# Reshaping a minibinder against the penicillinase repressor

A tryptophan sits among the helices of this site on the penicillinase repressor from Eubacteriales, offering a broad aromatic face to a binder. Phenylalanines and leucines extend the nonpolar surface, and acidic side chains border it.

Target sequence: MEAKYNLSSQEYEIMSILWKENREMTLAEIADLLWDAGFEISIGTVKTYLQRIVKKGALIAPKHGHKLMYMPSSSEEAFAQKWTQDFLNKSFRGSLKAFICTLTGNHDLSEEEKKMLRNLYDDK

Starting binder, 68 residues: DIYKSVVKLIKEFFKLIKQGVSPDEAYRIVKERLKKQKNVSSELIILGTSILLVLSKYFKKIQKKKNQ

In silico complex, binder last:
């Protein structure tokens, strides 16, 4: 069973556009928006993508009268934080601090930059 | 690789901060640059956004302390 927030690259591109619009939109509005952005996919295909994203939890489809409206379930930032936590749980024992500390060993960072990163998680 | 890409994002953010760009604006600028890159993975955009958000919040906290 795939993780709830495991969007495909194409699904993420769609969500990026919807997060930028930051409003409720009809299927037709979204299809026009995606076409203008270069997706050039049919409205039926758009509906299929949106239904997958709703099932994965990144989009909600509240009904307003007789039309489905679509909007993101959360901000892009909230989505990113939750996805990152799930990713880190699988790879870095859940620690963003451990991941960032790994970066301090990278010689492309200056000593000043390394210090700033170490201070980032200094609670006090 | 993902580590190298993340380091690049961090360096871009720090450069903007040193130039006097506000943390919120630096976050926005670096995030938009990342999303416009060709062949960037969704994983990198998501992870980078999370890291940039943490950095932005940290520098906002520091600036509040200086303004007190």
């Amino acid at each position: 069973m795939e993780a709830k927030y495991n969007l495909s690259s194409q699904e993420y591109e769609i969500m990026s556009i919807l997060w930028k619009e930051n409003r409720e939109m009809t299927l037709a509005e979204i299809a026009d928006l995606l076409w203008d952005a270069g997706f050039e996919i049919s409205i039926g295909t758009v509906k299929t993508y949106l239904q997958r994203i709703v099932k994965k939890g990144a989009l909600i489809a509240p009904k307003h009268g007789h039309k489905l409206m679509y909007m993101p379930s959360s901000s892009e930032e909230a989505f990113a934080q939750k996805w990152t936590q799930d990713f880190l749980n699988k790879s870095f024992r859940g620690s963003l601090k451990a991941f960032i500390c790994t970066l301090t060993g990278n010689h492309d960072l200056s000593e000043e930059e390394k210090k700033m990163l170490r201070n980032l998680y200094d609670d006090k | 690789d993902i580590y190298k890409s993340v380091v690049k994002l961090i360096k871009e953010f720090f450069k903007l901060i040193k130039q006097g760009v506000s943390p919120d604006e630096a976050y926005r600028i670096v995030k938009e640059r990342l999303k416009k890159q060709k062949n960037v993975s969704s994983e990198l955009i998501i992870l980078g956004t999370s890291i940039l958000l943490v950095l932005s919040k940290y520098f906002k906290k520091i600036q509040k302390k200086k303004n007190q």

All structures and shifts in binding described here are computed predictions, not experimental observations.

The binder's third helix runs from target Y12, past A80 and the tryptophan, W83, to L120. Its first helix covers target F99, L103 and the stretch from N106 to L117, while its second presents lysines to target E76 and E77. Each mutant is made from the best design so far, the incumbent, and compared with it. Changes always belong to the binder.

## V6I

V6, in the first helix, rests against target F99 and L103. Lengthening it to isoleucine leaves predicted affinity about level, and the starting design stays. I6 only grazes F99, so the extra carbon appears to buy no useful packing.

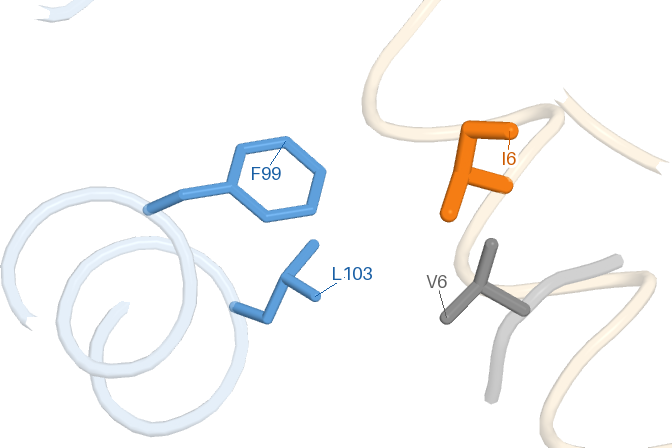
V6I beside target F99 and L103, with the old side chain gray, the new one orange and target residues blue. Here and below, any dashes link polar atoms that lie close in one sampled model; some don't hold up in repeat predictions, and the text doesn't count them.

## Y58Q

Y58, late in the third helix, lies against target N119 and L120. The glutamine mutant scores about even with the incumbent and is not kept. Q58 still touches L120 and hydrogen-bonds to target D123, which may compensate for the missing ring.

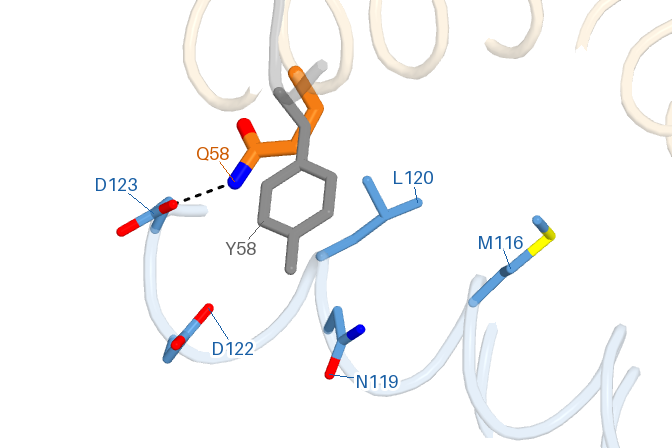
Y58Q with target N119, L120 and D123.

## K11M

From the first helix, K11 touches target D108 and L109, hydrogen-bonds to the D108 backbone and forms a salt bridge with E113. Methionine brings a predicted loss. The model cannot place this mutant reliably, so its contacts are unknown. A likely cause is that methionine, though similar in shape, lacks the charged amino group behind both polar interactions.

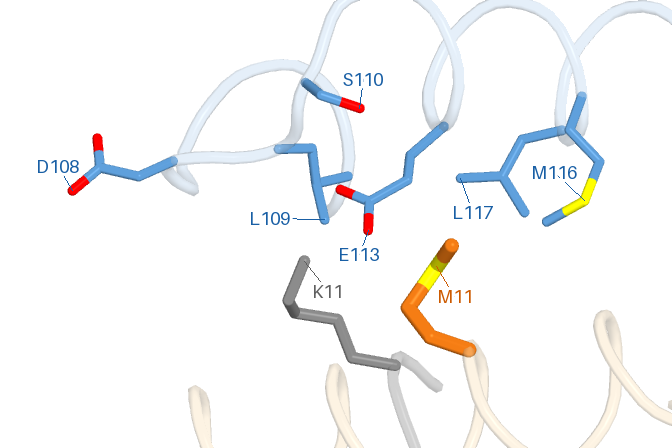
K11M near target D108, L109 and E113.

## K4Q+V6K

In the first helix, K4 only brushes target D108, while V6 meets F99 and L103. With both replaced, the binder is less likely to bind, by the model, and no dependable pose emerges. Lysine at position 6 would plausibly put a charge against a nonpolar patch, although the removal of K4 could also contribute.

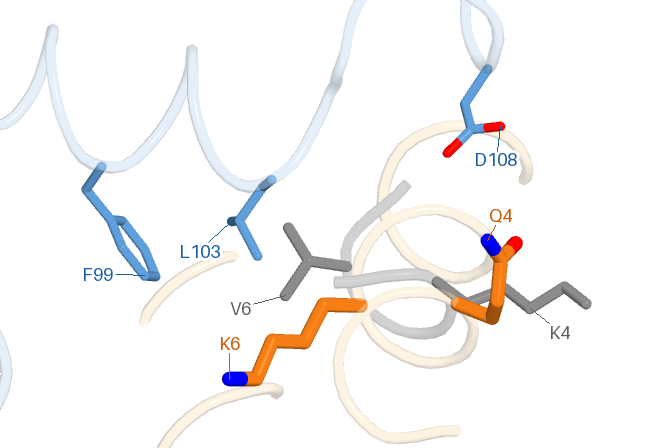
K4Q+V6K with target F99, L103 and D108.

## Y3F

Y3, near the binder's amino terminus, lies across target F99, T102 and L103. Removing its hydroxyl makes little predicted difference, and the incumbent stands. F3 keeps those neighbours and adds target F92, suggesting that the ring does most of the work.

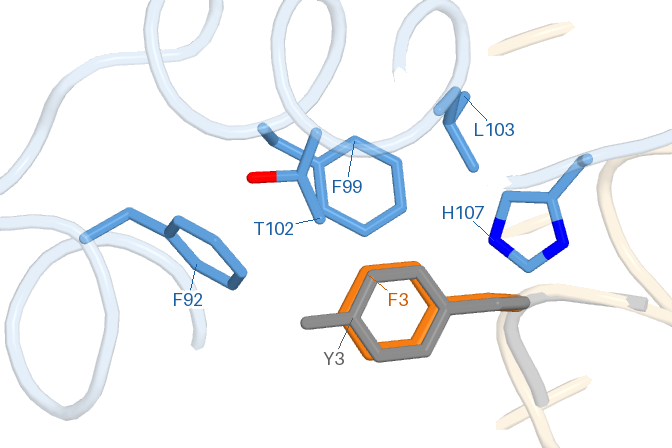
Y3F among target F92, F99, T102 and L103.

## Y27L+Y58D

Y27, in the second helix, touches and hydrogen-bonds to target E77; Y58 contacts target N119 and L120. Predicted affinity falls. The complex is too uncertain to read contacts from, but leucine cannot make the hydrogen bond, and aspartate may be repelled by target D123. Either change could be responsible.

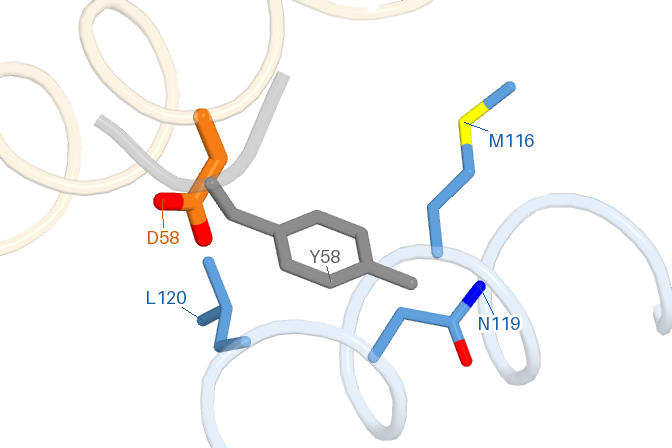
Y58D with target M116, N119 and L120.

## E43V+V54M

Both positions are in the third helix, where E43 leans on target W83 and V54 on L96. The result is a predicted gain, and this mutant becomes the incumbent.

V43 stays against W83, while M54 spans L96 and target L120. Binder L47 also picks up W83, and Y58 gains a hydrogen bond to target N119. Valine probably suits the indole better than a carboxylate, which is costly to shield from water, and flexible methionine reaches further than valine. Their separate shares are unknown.

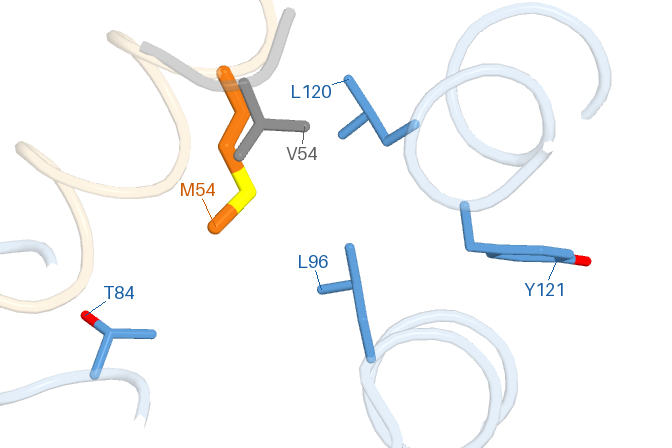
V54M with target T84, L96, L120 and Y121.

## K35E+L55W

In the incumbent, K35 of the second helix hydrogen-bonds to target S16, and L55 of the third touches target L120. This pair scores far below the incumbent. E35 sits close to the like-charged target E76, while W55 spreads over M116, L117 and L120, and binder F14 loses L117. Repulsion, crowding or both could outweigh the added contacts.

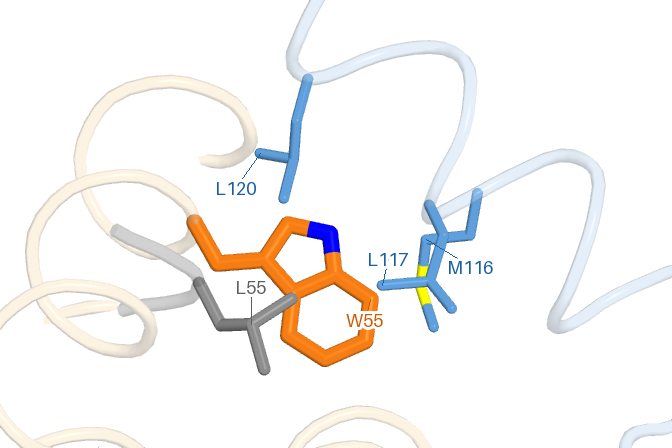
L55W beside target M116, L117 and L120.

## L47Y+K57R

Within the third helix, L47 nestles among target W83, F87 and F99, whereas K57 hardly reaches Q81. A large predicted loss follows. Y47 retains only F87, and binder V43 loses W83, although R57 hydrogen-bonds to Q81. A bulky ring with a polar tip may fit poorly where leucine sat, but this pair does not isolate that effect.

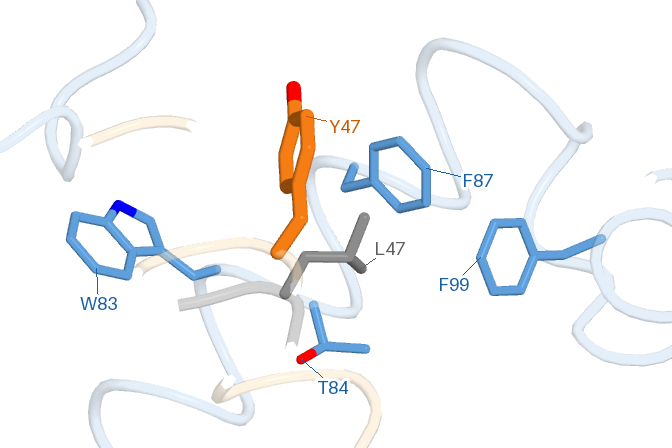
L47Y among target W83, T84, F87 and F99.

## F14L

F14, in the first helix, covers target E113, M116 and L117. With leucine, the modelled interaction gets weaker. L14 has the same neighbours, but elsewhere on the helix Y3, V7 and I10 lose target T102, L109 and L117, respectively. The larger ring may help seat the whole helix.

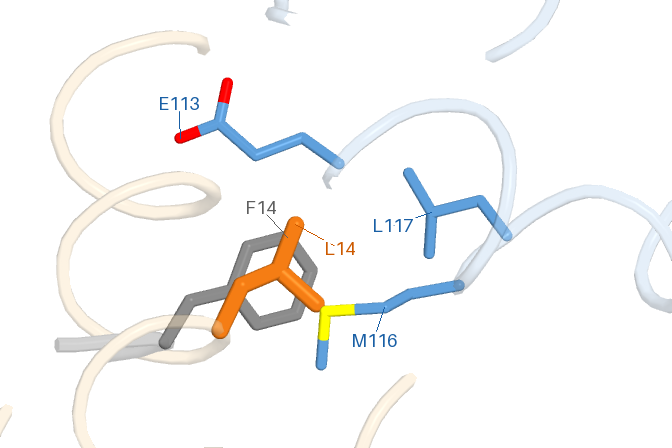
F14L with target E113, M116 and L117.

## K18R+Y58F

K18, in the first helix, forms a salt bridge with target E112, and Y58 touches and hydrogen-bonds to target N119. Predicted affinity hardly moves, so neither change is carried forward. R18 pairs with target E113 instead, and F58 remains against N119. One salt bridge seems to substitute for another, and the hydroxyl looks dispensable in this combination.

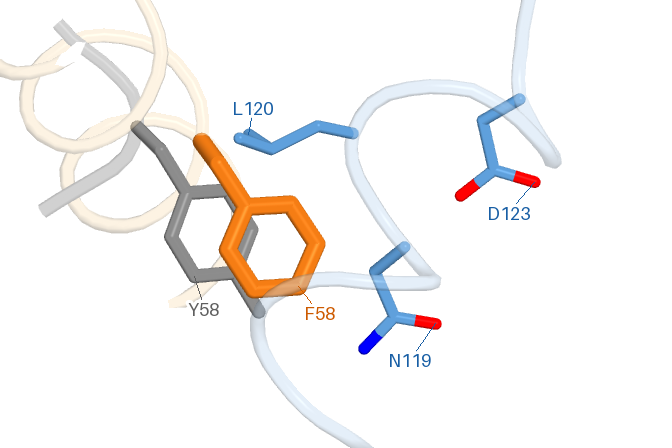
Y58F near target N119, L120 and D123.

## S50N

S50, midway along the third helix, sits against target A80 and T84 and hydrogen-bonds to the latter. Predicted affinity falls sharply with asparagine. N50 scarcely meets T84, while binder I46 loses target F79 and T49 loses A80. The helices probably approach too closely to admit an amide, so a small increase in size disturbs the neighbours too.

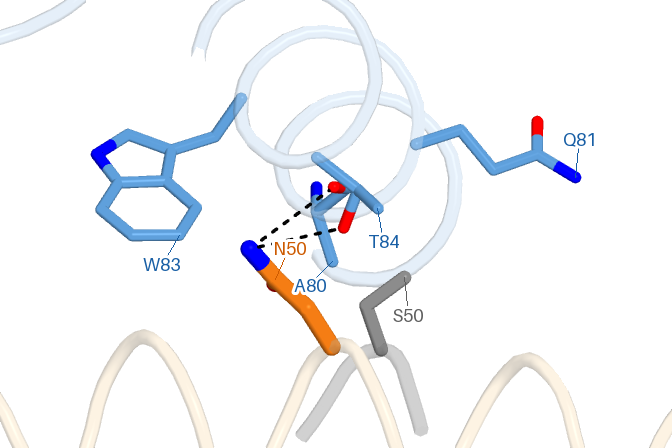
S50N facing target A80, Q81, W83 and T84.

## V43P+L47A

Binder V43 and L47 share target W83, and L47 also reaches F87 and F99. The mutant scores below the incumbent. P43 only skims target N6 and W83, and A47 keeps W83 alone. Alanine likely leaves nonpolar space unfilled, and proline may alter the start of the third helix; the effects cannot be separated.

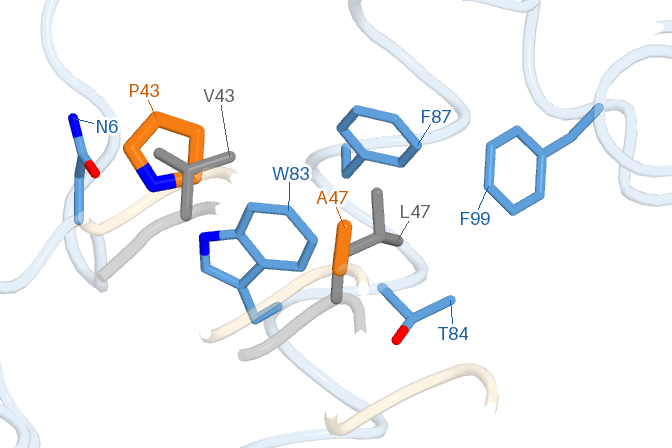
V43P+L47A with target N6, W83, F87 and F99.

## F14L+Y58A

These changes remove the F14 ring from target E113, M116 and L117 and the Y58 ring from N119. The model finds the mutant less likely to bind. L14 keeps its position's partners, and A58 touches target L120, which binder M54 loses. Since F14L alone gives a predicted loss, the outcome need not reflect any cost from alanine.

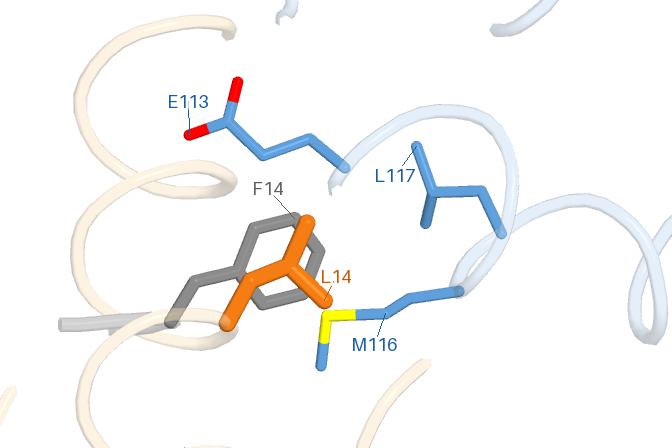
F14L against target E113, M116 and L117.

## I10Y+Y27R

I10, in the first helix, contacts target L117, while Y27 now lies at the edge of contact with target E77. There is no clear predicted gain or loss, and the incumbent remains.

Y10 reaches target L109, E113 and L117 and hydrogen-bonds to the E113 backbone; R27 forms a salt bridge with E77. However, binder K11 loses its salt bridge to E113, and F14 loses L117. The new interactions may simply offset the displaced ones.

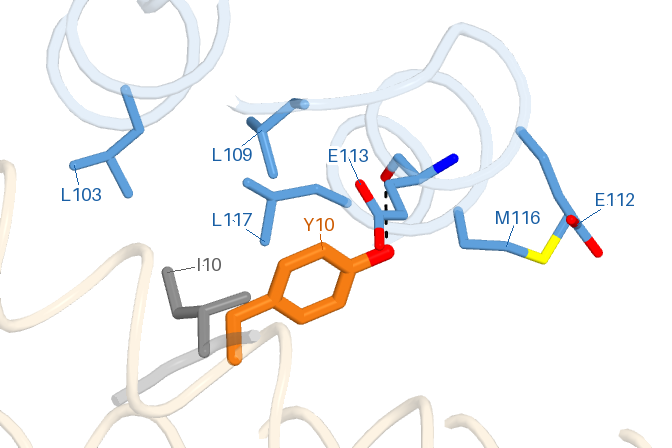
I10Y with target L109, E113 and L117.

## I46L

I46, in the third helix, is surrounded by target Y12, F79, A80 and W83. Predicted affinity rises with leucine, which joins E43V and V54M in the incumbent.

L46 touches the same residues, and binder S50 trades packing against A80 for a hydrogen bond to its backbone. The contacts alone explain little. Leucine branches further from the backbone and favors helices more than isoleucine does, which may ease the fit.

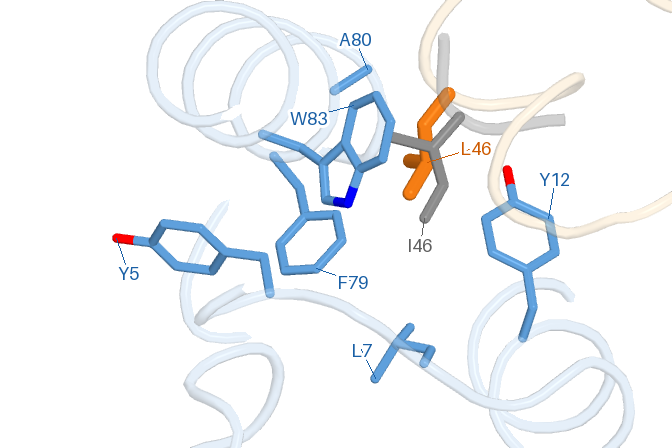
I46L among target Y12, F79, A80 and W83.

## V7R+F13L

In the first helix, V7 meets target L103, N106 and L109, while F13 has no lasting contact with the target. Together the changes give a predicted loss.

R7 keeps those neighbours, hydrogen-bonds to N106 and the L103 backbone, and forms a salt bridge with target D108. L13 stays off the interface, and binder F14 loses target L117. The added bonds do not explain the outcome; partly burying arginine may be costly, or F13 may support the binder's fold.

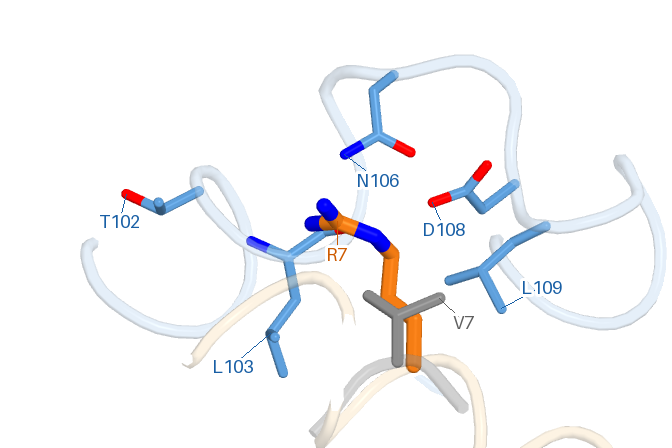
V7R with target L103, N106, D108 and L109.

## T49I+S50G

In the third helix, T49 touches target A80, and S50 hydrogen-bonds to the A80 backbone and to target T84, against which it also rests. The modelled interaction gets stronger, and both changes enter the incumbent.

I49 contacts target E76 as well as A80, G50 makes only glancing contact with A80 and T84, and binder Y27 settles against target E77. Isoleucine may add packing while glycine relieves a tight spot. That reading fits S50N, although neither change is tested alone.

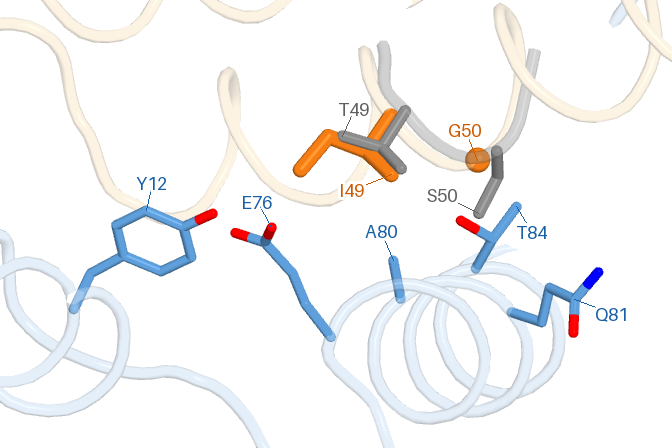
T49I+S50G with target E76, A80 and T84.

## F14L+S42V

F14 lies over target E113, M116 and L117. S42, early in the third helix, touches target Y12 and hydrogen-bonds to the backbone of target L7. This mutant scores below the incumbent.

L14 keeps the same partners, and V42 contacts L7 and Y12 without the hydrogen bond. F14L could account for the predicted loss by itself, so the value of the serine hydroxyl remains open.

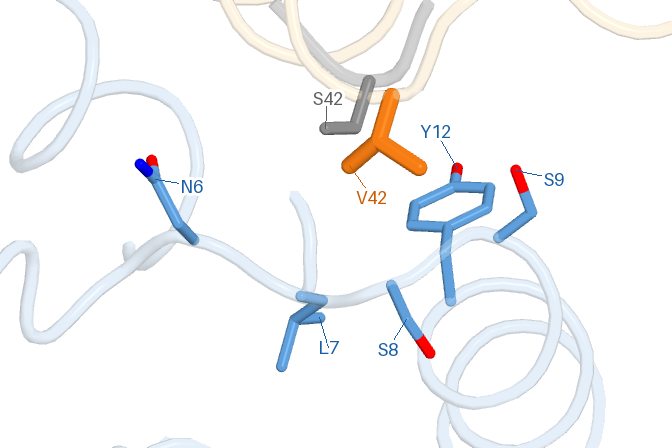
S42V near target L7, S9 and Y12.

## The final design

The best design carries E43V+I46L+T49I+S50G+V54M, all in the third helix. It scores far above the starting binder, and its interface is predicted with confidence.

Final sequence: DIYKSVVKLIKEFFKLIKQGVSPDEAYRIVKERLKKQKNVSSVLILLGIGILLMLSKYFKKIQKKKNQ

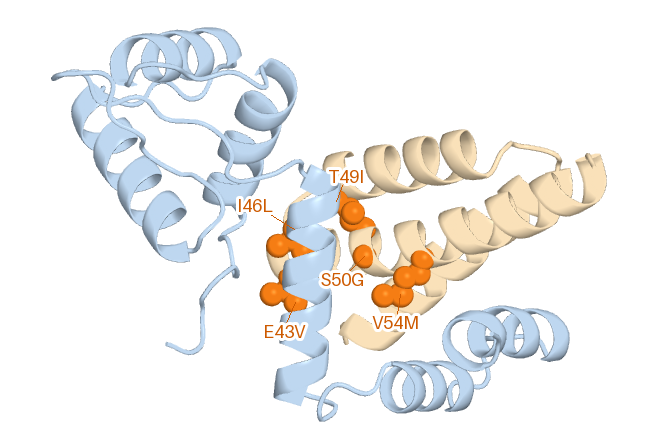
The final complex, with the target pale blue, the binder pale orange and the side chains that differ from the start as orange spheres.

## What this target wants from a binder

The predictions favor a closely fitted, nonpolar face on the third helix. Around target W83, that means leucine at binder positions 46 and 47. Valine at 43 with methionine at 54 is favored as a pair, as is isoleucine at 49 with glycine at 50. Position 50, opposite target A80 and T84, appears to need a very small side chain.

On the first helix, the model prefers phenylalanine to leucine at 14, over target M116 and L117, and lysine to methionine at 11, between target D108 and E113. Tyrosine or phenylalanine serves at 3, and valine or isoleucine at 6. Around the rim, binder lysines 18, 31 and 35 complement target glutamates. Position 58 is more forgiving, accepting glutamine or, alongside K18R, phenylalanine.

The clearest changes to avoid are S50N, F14L and K11M, each a predicted loss alone. Paired changes also caution against positive charges at 6 and 7, acids at 35 and 58, tryptophan at 55, proline at 43, and tyrosine or alanine at 47. Throughout, the predictions favor side chains that fit without unsettling their neighbours over those that merely add contacts.